User: Which surface of the target, an HPr family phosphocarrier protein from Lentisphaerota, does this 77-residue minibinder cover?

Target: MKISSDGCGRIAREFYLQNKRGLHLRLAGEIAKVATRYNAEVKLVAGGHAADAKSALALLTLAATPGSRLVLVGEGQQASEAVNFLVEFITSQDRES

Starting binder: PSFLANLFDLSPDDMARIKGYEPEMDANIKRFLIENPKAAESIFARFLEVDRDESEEGKAQRAEIVEEMLALVRANA

A model of the two together, with the target as the first chain:
């Protein structure tokens, strides 16, 4: 996993969606629920398209497939906490094949 | 895999239970969900209540929820 900060208070972490079921409804809903807990703007980027991570519907419209390269981007007071937790949360779901 | 199967994480067995789905509907399904977010959220919430129920009743309920969505999609096509 890769972490970058551009010096503007924005954090980004790159990871791969290894969940064989993809970014499906249950996963999207859990991501949105977790992201809502943080005082930060959080976006999930796939294939050059960004979705508000606090919206399950927006996440589902990305249609991210297994093996996709994803980037979580956070901005705001809890950006680092939100992004780091979500990357670990999403990658922990890889074990539910 | 179809958009429908991927969206709801449906097995081939779940897909076989669902009546009225055709792959040509995928664009209309996506459009319906985007344009009708309250309906989408209601459908999603109902599905998530039974998404892990492996009983025959749970499988039938998932199929019924998806079929109801497909009927709404067809009505708004």
């Amino acid at each position: 996993m890769k972490i970058s900060s551009d010096g503007c208070g924005r954090i980004a972490r790159e990871f791969y969606l290894q969940n064989k079921r993809g970014l499906h409804l249950r996963l999207a809903g859990e991501i949105a629920k977790v992201a809502t807990r943080y005082n930060a703007e959080v976006k999930l980027v796939a294939g050059g398209h960004a979705a508000d991570a606090k919206s399950a519907l927006a996440l589902l419209t990305l249609a991210a497939t297994p093996g996709s390269r994803l980037v979580l981007v956070g901005e705001g007071q809890q950006a680092s906490e939100a992004v780091n937790f979500l990357v670990e949360f999403i990658t922990s779901q890889d074990r539910e094949s | 895999p179809s958009f429908l199967a991927n969206l709801f994480d449906l097995s081939p067995d779940d897909m076989a239970r669902i009546k009225g789905y055709e792959p040509e509907m995928d664009a209309n399904i996506k459009r319906f969900l985007i344009e009708n977010p309250k309906a989408a959220e209601s459908i999603f919430a109902r599905f998530l209540e039974v998404d892990r129920d492996e009983s025959e009743e749970g499988k039938a309920q998932r199929a019924e929820i998806v079929e109801e969505m497909l009927a709404l999609v067809r009505a708004n096509a």

Advisor: It covers a hydrophobic patch formed by the target's helical residues L25, L57, L60 and T61, bordered by R21, H24 and R26. The structures and binding effects described here, however plausible, are computed rather than measured.

User: Compare the L48S/R52E mutant with the starting binder, our incumbent: which binds more tightly?

Advisor: The incumbent, by prediction. Its L48, in helix 4, lies against target L25 and R26, while its loop residue R52 puts a positive charge beside that arginine. The mutant has no reliable pose. Lost hydrophobic contact may outweigh any relief of repulsion.

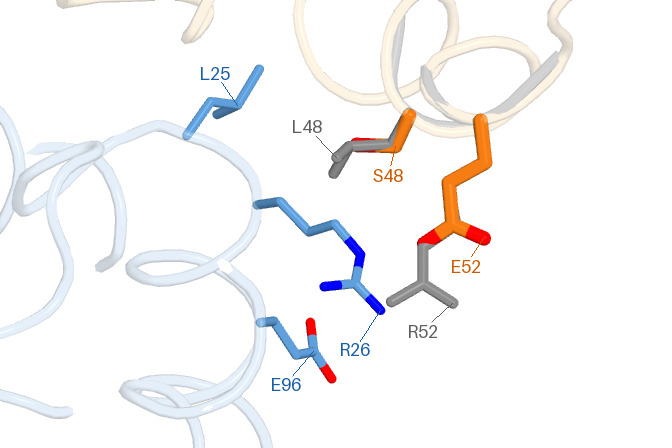
L48S/R52E overlaid on the earlier pose near target L25, R26 and E96, with old side chains gray, new ones orange and target residues blue. Only one of the repeated predictions is pictured each time, with dashes for its possible hydrogen bonds; the text goes by what most predictions agree on, which may be fewer bonds.

User: True or false: F8V/L33A changes binding very little.

Advisor: False; predicted binding deteriorates. Binder F8, in helix 1, rests on target L25, and L33, in helix 3, grazes target L57. Shrinking both plausibly leaves the patch less covered, though the mutant's placement is uncertain.

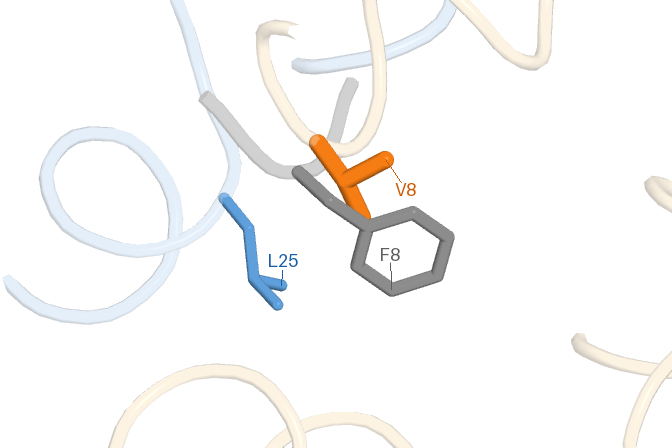
F8V beside target L25.

User: Should D9N go into affinity maturation?

Advisor: It is optional; predicted binding is about the same. This binder loop residue keeps touching target R21 and H24 but loses its salt bridge to R21, suggesting that the bridge contributes little.

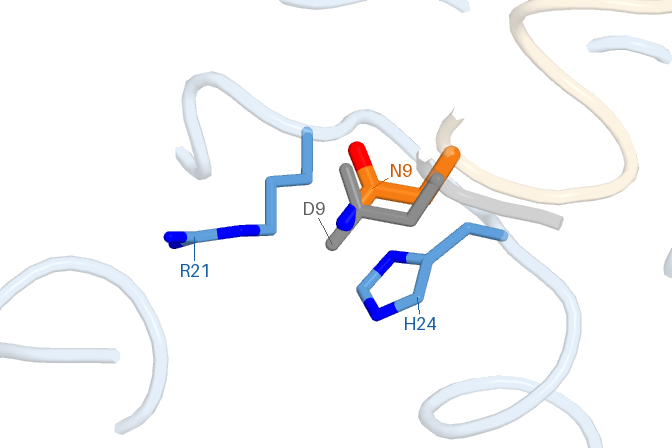
D9N beside target R21 and H24.

User: Which binds more tightly, L7A/F44W or the incumbent?

Advisor: The incumbent is expected to. In helix 1, binder L7 touches target L60 and shares a backbone hydrogen bond with target L25. In helix 4, F44 spans target L25, L57 and L60. Alanine may leave a gap and tryptophan may crowd the patch, but no dependable pose shows either.

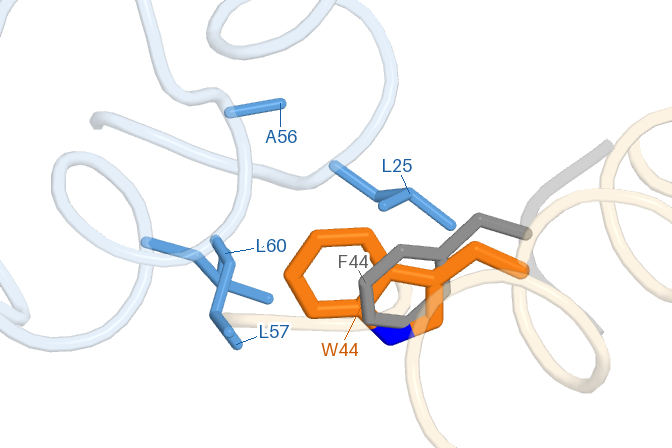
F44W with target L25, A56, L57 and L60.

User: True or false: P37W/F44N makes little difference.

Advisor: False; modelled binding weakens, and the docking is uncertain. Binder P37, in helix 4, only brushes target L57. Tryptophan adds bulk there, while asparagine replaces the F44 ring with a polar amide poorly suited to leucines. Either could be responsible.

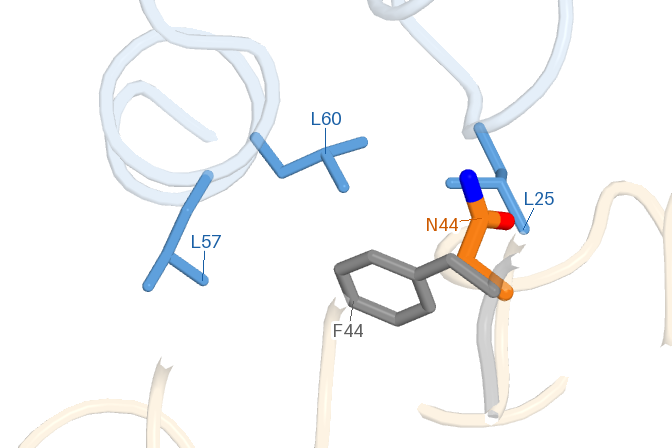
F44N overlaid on the earlier pose, with target L25, L57 and L60.

User: Should L33Y/F44M go forward?

Advisor: No; it is predicted to undermine binding. Tyrosine enlarges the binder residue beside target L57, and methionine, though hydrophobic, lacks the rigid face that F44 offers the target's leucines. Shape may matter, but the new contacts are unresolved.

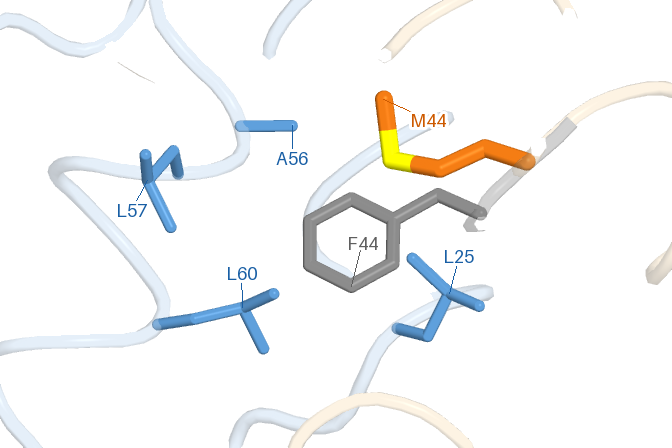
F44M with target L25, A56, L57 and L60.

User: Compare D9E with the incumbent: which binds more tightly?

Advisor: Neither; the predictions look equivalent, so the incumbent stays. The longer acid keeps the salt bridge to target R21 and the contact with H24. Elsewhere, binder L48 gains a backbone hydrogen bond to target R26, while binder R52 nears the like-charged target R21.

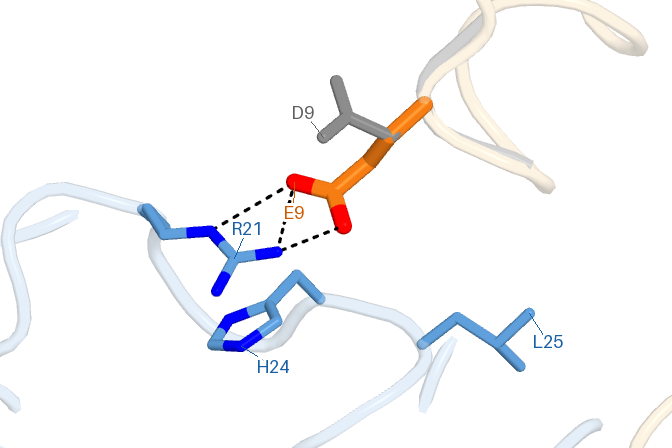
D9E with target R21, H24 and L25, the old binder overlaid on the new pose.

User: True or false: L7E/F8G hardly affects binding.

Advisor: False; computed binding falls, with no trustworthy pose. These helix 1 residues cover target L60 and L25. Putting a charge at one and removing the other's side chain probably spoils that cover, and glycine may also loosen the helix.

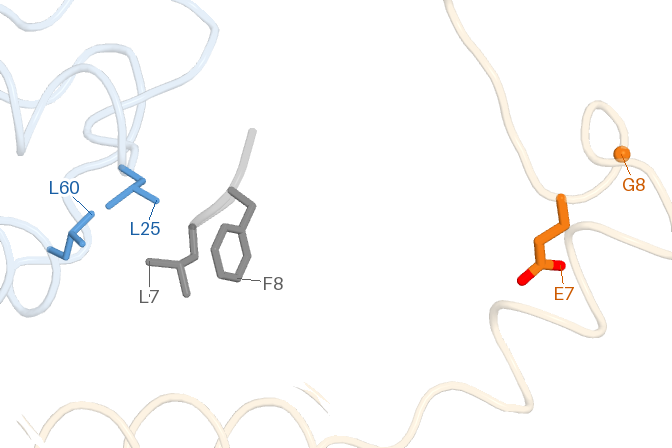
L7E/F8G overlaid on the earlier pose, with target L25 and L60.

User: Is F8V/R52E worth including?

Advisor: No; predicted binding suffers. Glutamate could in principle attract target R26, but valine has less reach toward target L25 than F8 does. Both mutants containing F8V fare worse, though neither isolates it or docks convincingly.

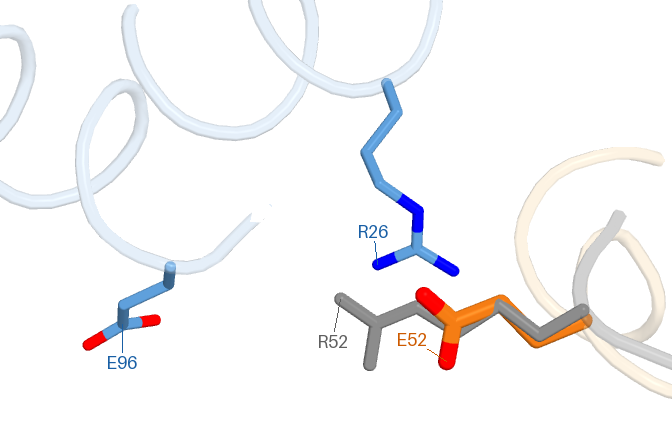
R52E with target R26 and E96.

User: Which holds the target more tightly, F8W/F44M or the incumbent?

Advisor: The incumbent, according to the predictions. Both binder phenylalanines meet target L25, and both replacements remain hydrophobic, so greasiness alone seems insufficient. Without a settled pose, the cause stays open.

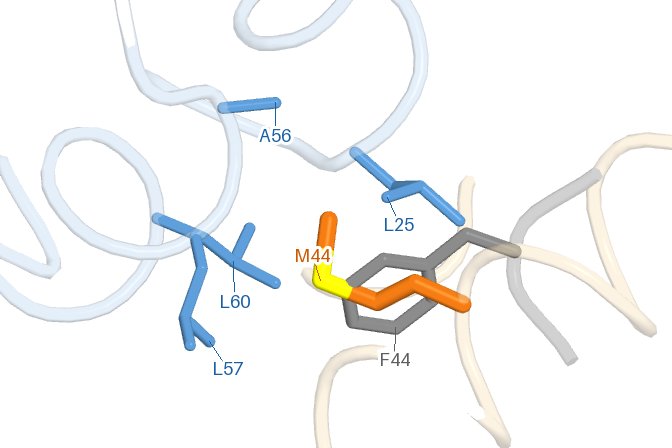
F44M near target L25, A56, L57 and L60.

User: True or false: N6I changes binding very little.

Advisor: False; predicted binding improves greatly, and this mutant becomes the incumbent. In helix 1, N6 only skims target H24, whereas isoleucine settles against target T65. Binder F3 also gains contact with target A63. The likely benefit is nonpolar packing that extends onto this target loop.

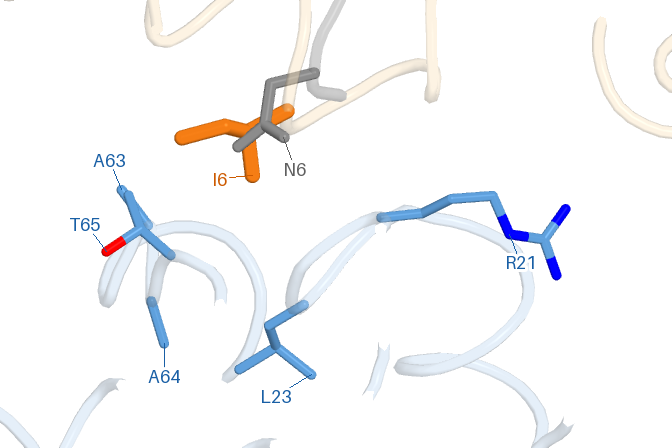
N6I with target R21, L23, A63, A64 and T65.

User: Should D9E be added on top of N6I?

Advisor: No; here it is predicted to weaken binding. Its contacts with target R21 and H24 persist, including the salt bridge, and binder K30 reaches target T61. However, binder F8 and F47 lose target L25, and R52 stops packing against target R26. The longer side chain may shift how this binder sits.

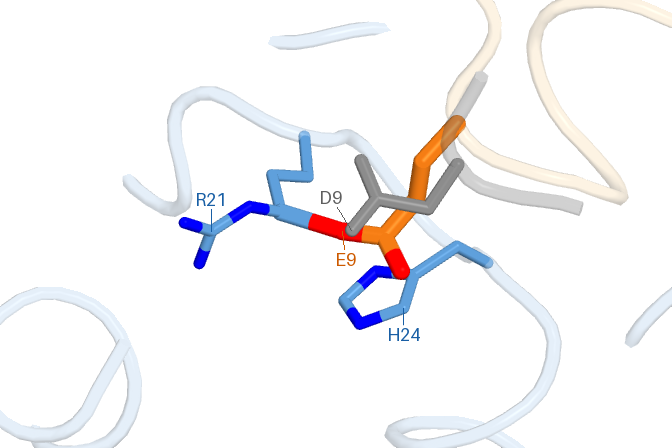
D9E beside target R21 and H24.

User: Compare F47L with the incumbent: which binds more tightly?

Advisor: The incumbent, by a wide predicted margin. Binder F47, in helix 4, presses on target L25, and the mutant cannot be placed reliably. This lone change suggests that the site needs the ring's size or shape.

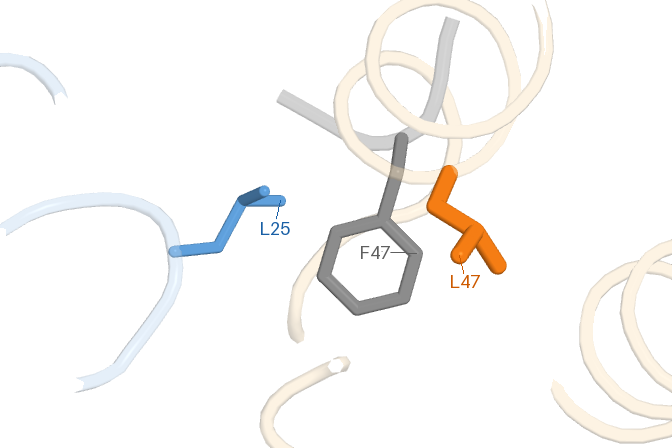
F47L beside target L25.

User: True or false: D9A/E41K leaves binding much as it is.

Advisor: False; modelled binding improves, and both changes join the incumbent. Alanine gives up the salt bridge but still touches target R21 and H24, and makes a backbone hydrogen bond to R21. Binder position 41, in helix 4, has no stable target contact before or after. Neither change can take sole credit.

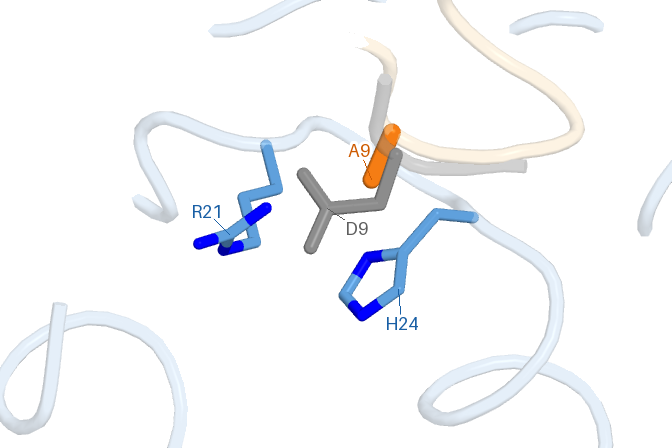
D9A beside target R21 and H24.

User: Should R52E go in by itself?

Advisor: It is optional; predicted binding hardly moves, so the incumbent keeps R52. Glutamate removes the like charge beside target R26 but scarcely reaches that residue. Lost packing may offset the relief.

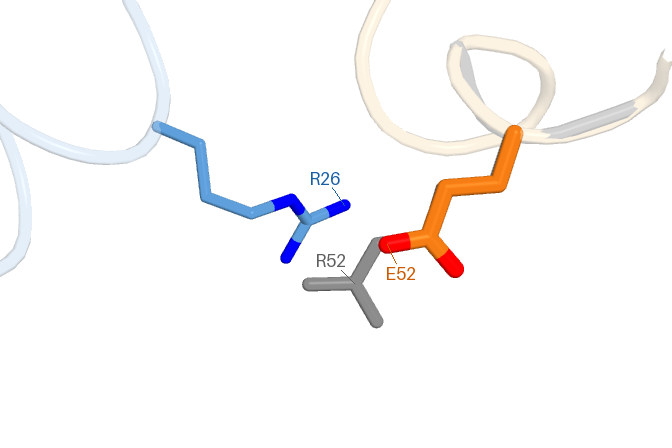
R52E beside target R26.

User: Which binds more tightly, A40T/A60R or the incumbent?

Advisor: The mutant is predicted to, and becomes the incumbent. Binder positions 40, in helix 4, and 60, in helix 5, make no lasting target contact in either form. Binder I34 moves from target T61 to L57, but the contacts do not clearly explain the gain.

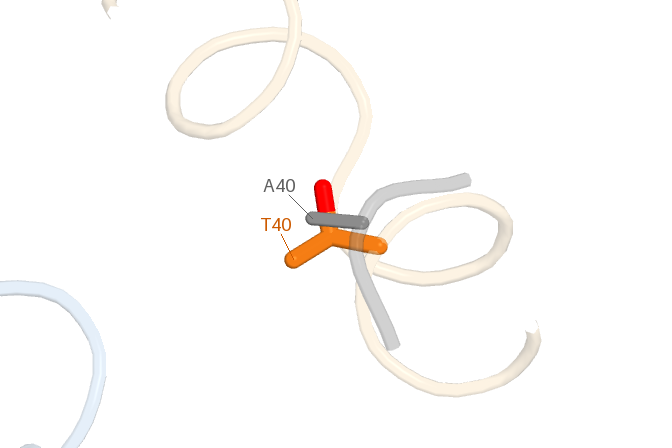
A40T, with no target residue close enough to draw.

User: True or false: A9D/L48S has little effect.

Advisor: False; predicted binding deteriorates sharply, leaving no credible pose. The binder regains its original aspartate and loses L48, which lies against target L25 and R26 and makes a backbone hydrogen bond to R26. Small, polar serine probably cannot replace that packing, though the reversal may contribute.

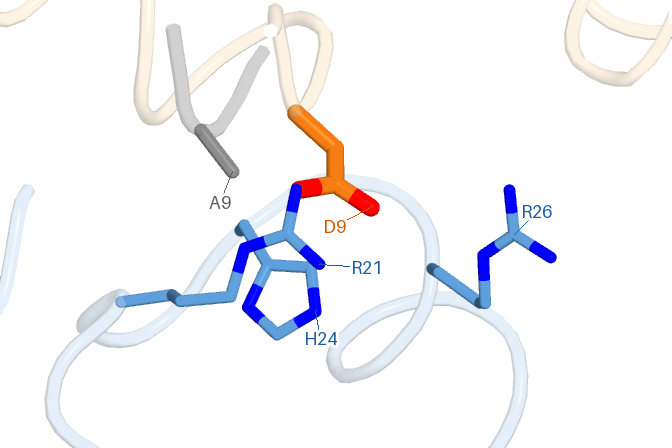
A9D with target R21, H24 and R26.

User: Should F44M/L48E go forward?

Advisor: No; computed binding is far weaker. Methionine keeps target L25 but loses L57 and L60. Glutamate loses target L25 and only grazes R26, despite their opposite charges. Binder I34 slips from target L57 back to T61, while binder T40 meets L57. Thinner coverage of the leucines is the likely cost.

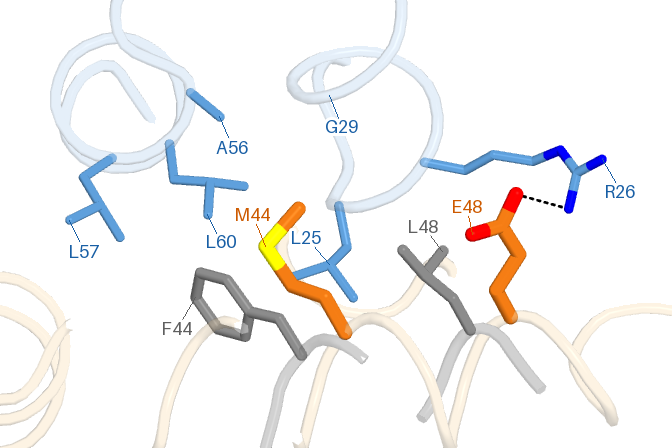
F44M/L48E with target L25, R26, G29, A56, L57 and L60.

User: Compare F8H/E54D with the incumbent: which binds more tightly?

Advisor: The incumbent is expected to, by far. Histidine offers target L25 a more polar ring than binder F8 does, while E54, in a binder loop, has no consistent target contact. That points toward F8H, but the changes come together and the mutant's pose is uncertain.

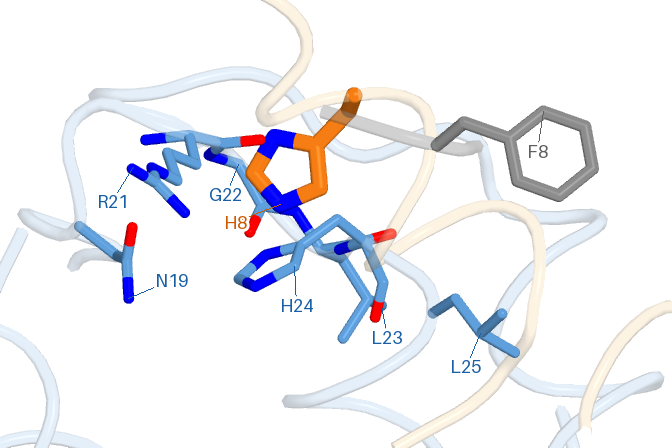
F8H overlaid on the earlier pose, with target N19, R21, G22, L23, H24 and L25.

User: Which design is best overall?

Advisor: The one carrying N6I, D9A, A40T, E41K and A60R, which is predicted to bind far better than the start, with a confidently modelled interface.

Its sequence is: PSFLAILFALSPDDMARIKGYEPEMDANIKRFLIENPKATKSIFARFLEVDRDESEEGKRQRAEIVEEMLALVRANA

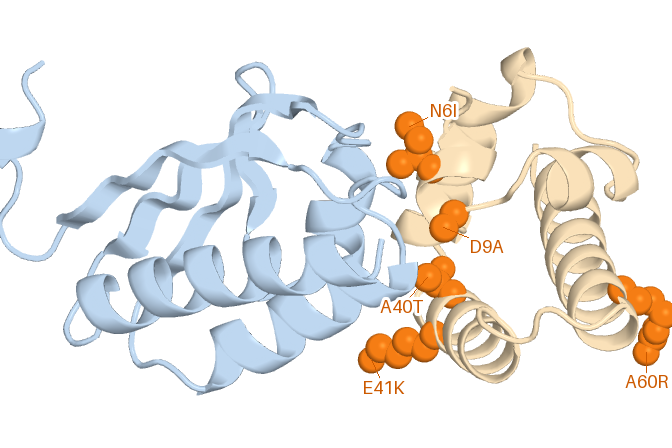
The whole final complex, with the target pale blue, the binder pale orange and side chains that differ from the start as orange spheres.

User: What does this target want from a binder?

Advisor: The predictions favor close hydrophobic cover of its leucines. Binder F8, F44, F47 and L48 surround target L25, and L7 hydrogen-bonds to its backbone. Binder L33, I34 and F44 cover target L57, while L7 and F44 cover target L60. Isoleucine at binder position 6, the clearest single gain, extends this surface to target A63 and T65.

At the rim, binder D51 keeps a salt bridge to target R26, though its worth is untested. Other charge matching seems to offer little: alanine serves at binder position 9, and an acid at 52 brings no gain.

Overall, the predictions favor keeping phenylalanine at binder positions 8, 44 and 47 and leucine at 7 and 48, although only 47 is tested alone. They argue against small, polar or charged side chains at those sites, and against assuming that one hydrophobic residue can stand in for another.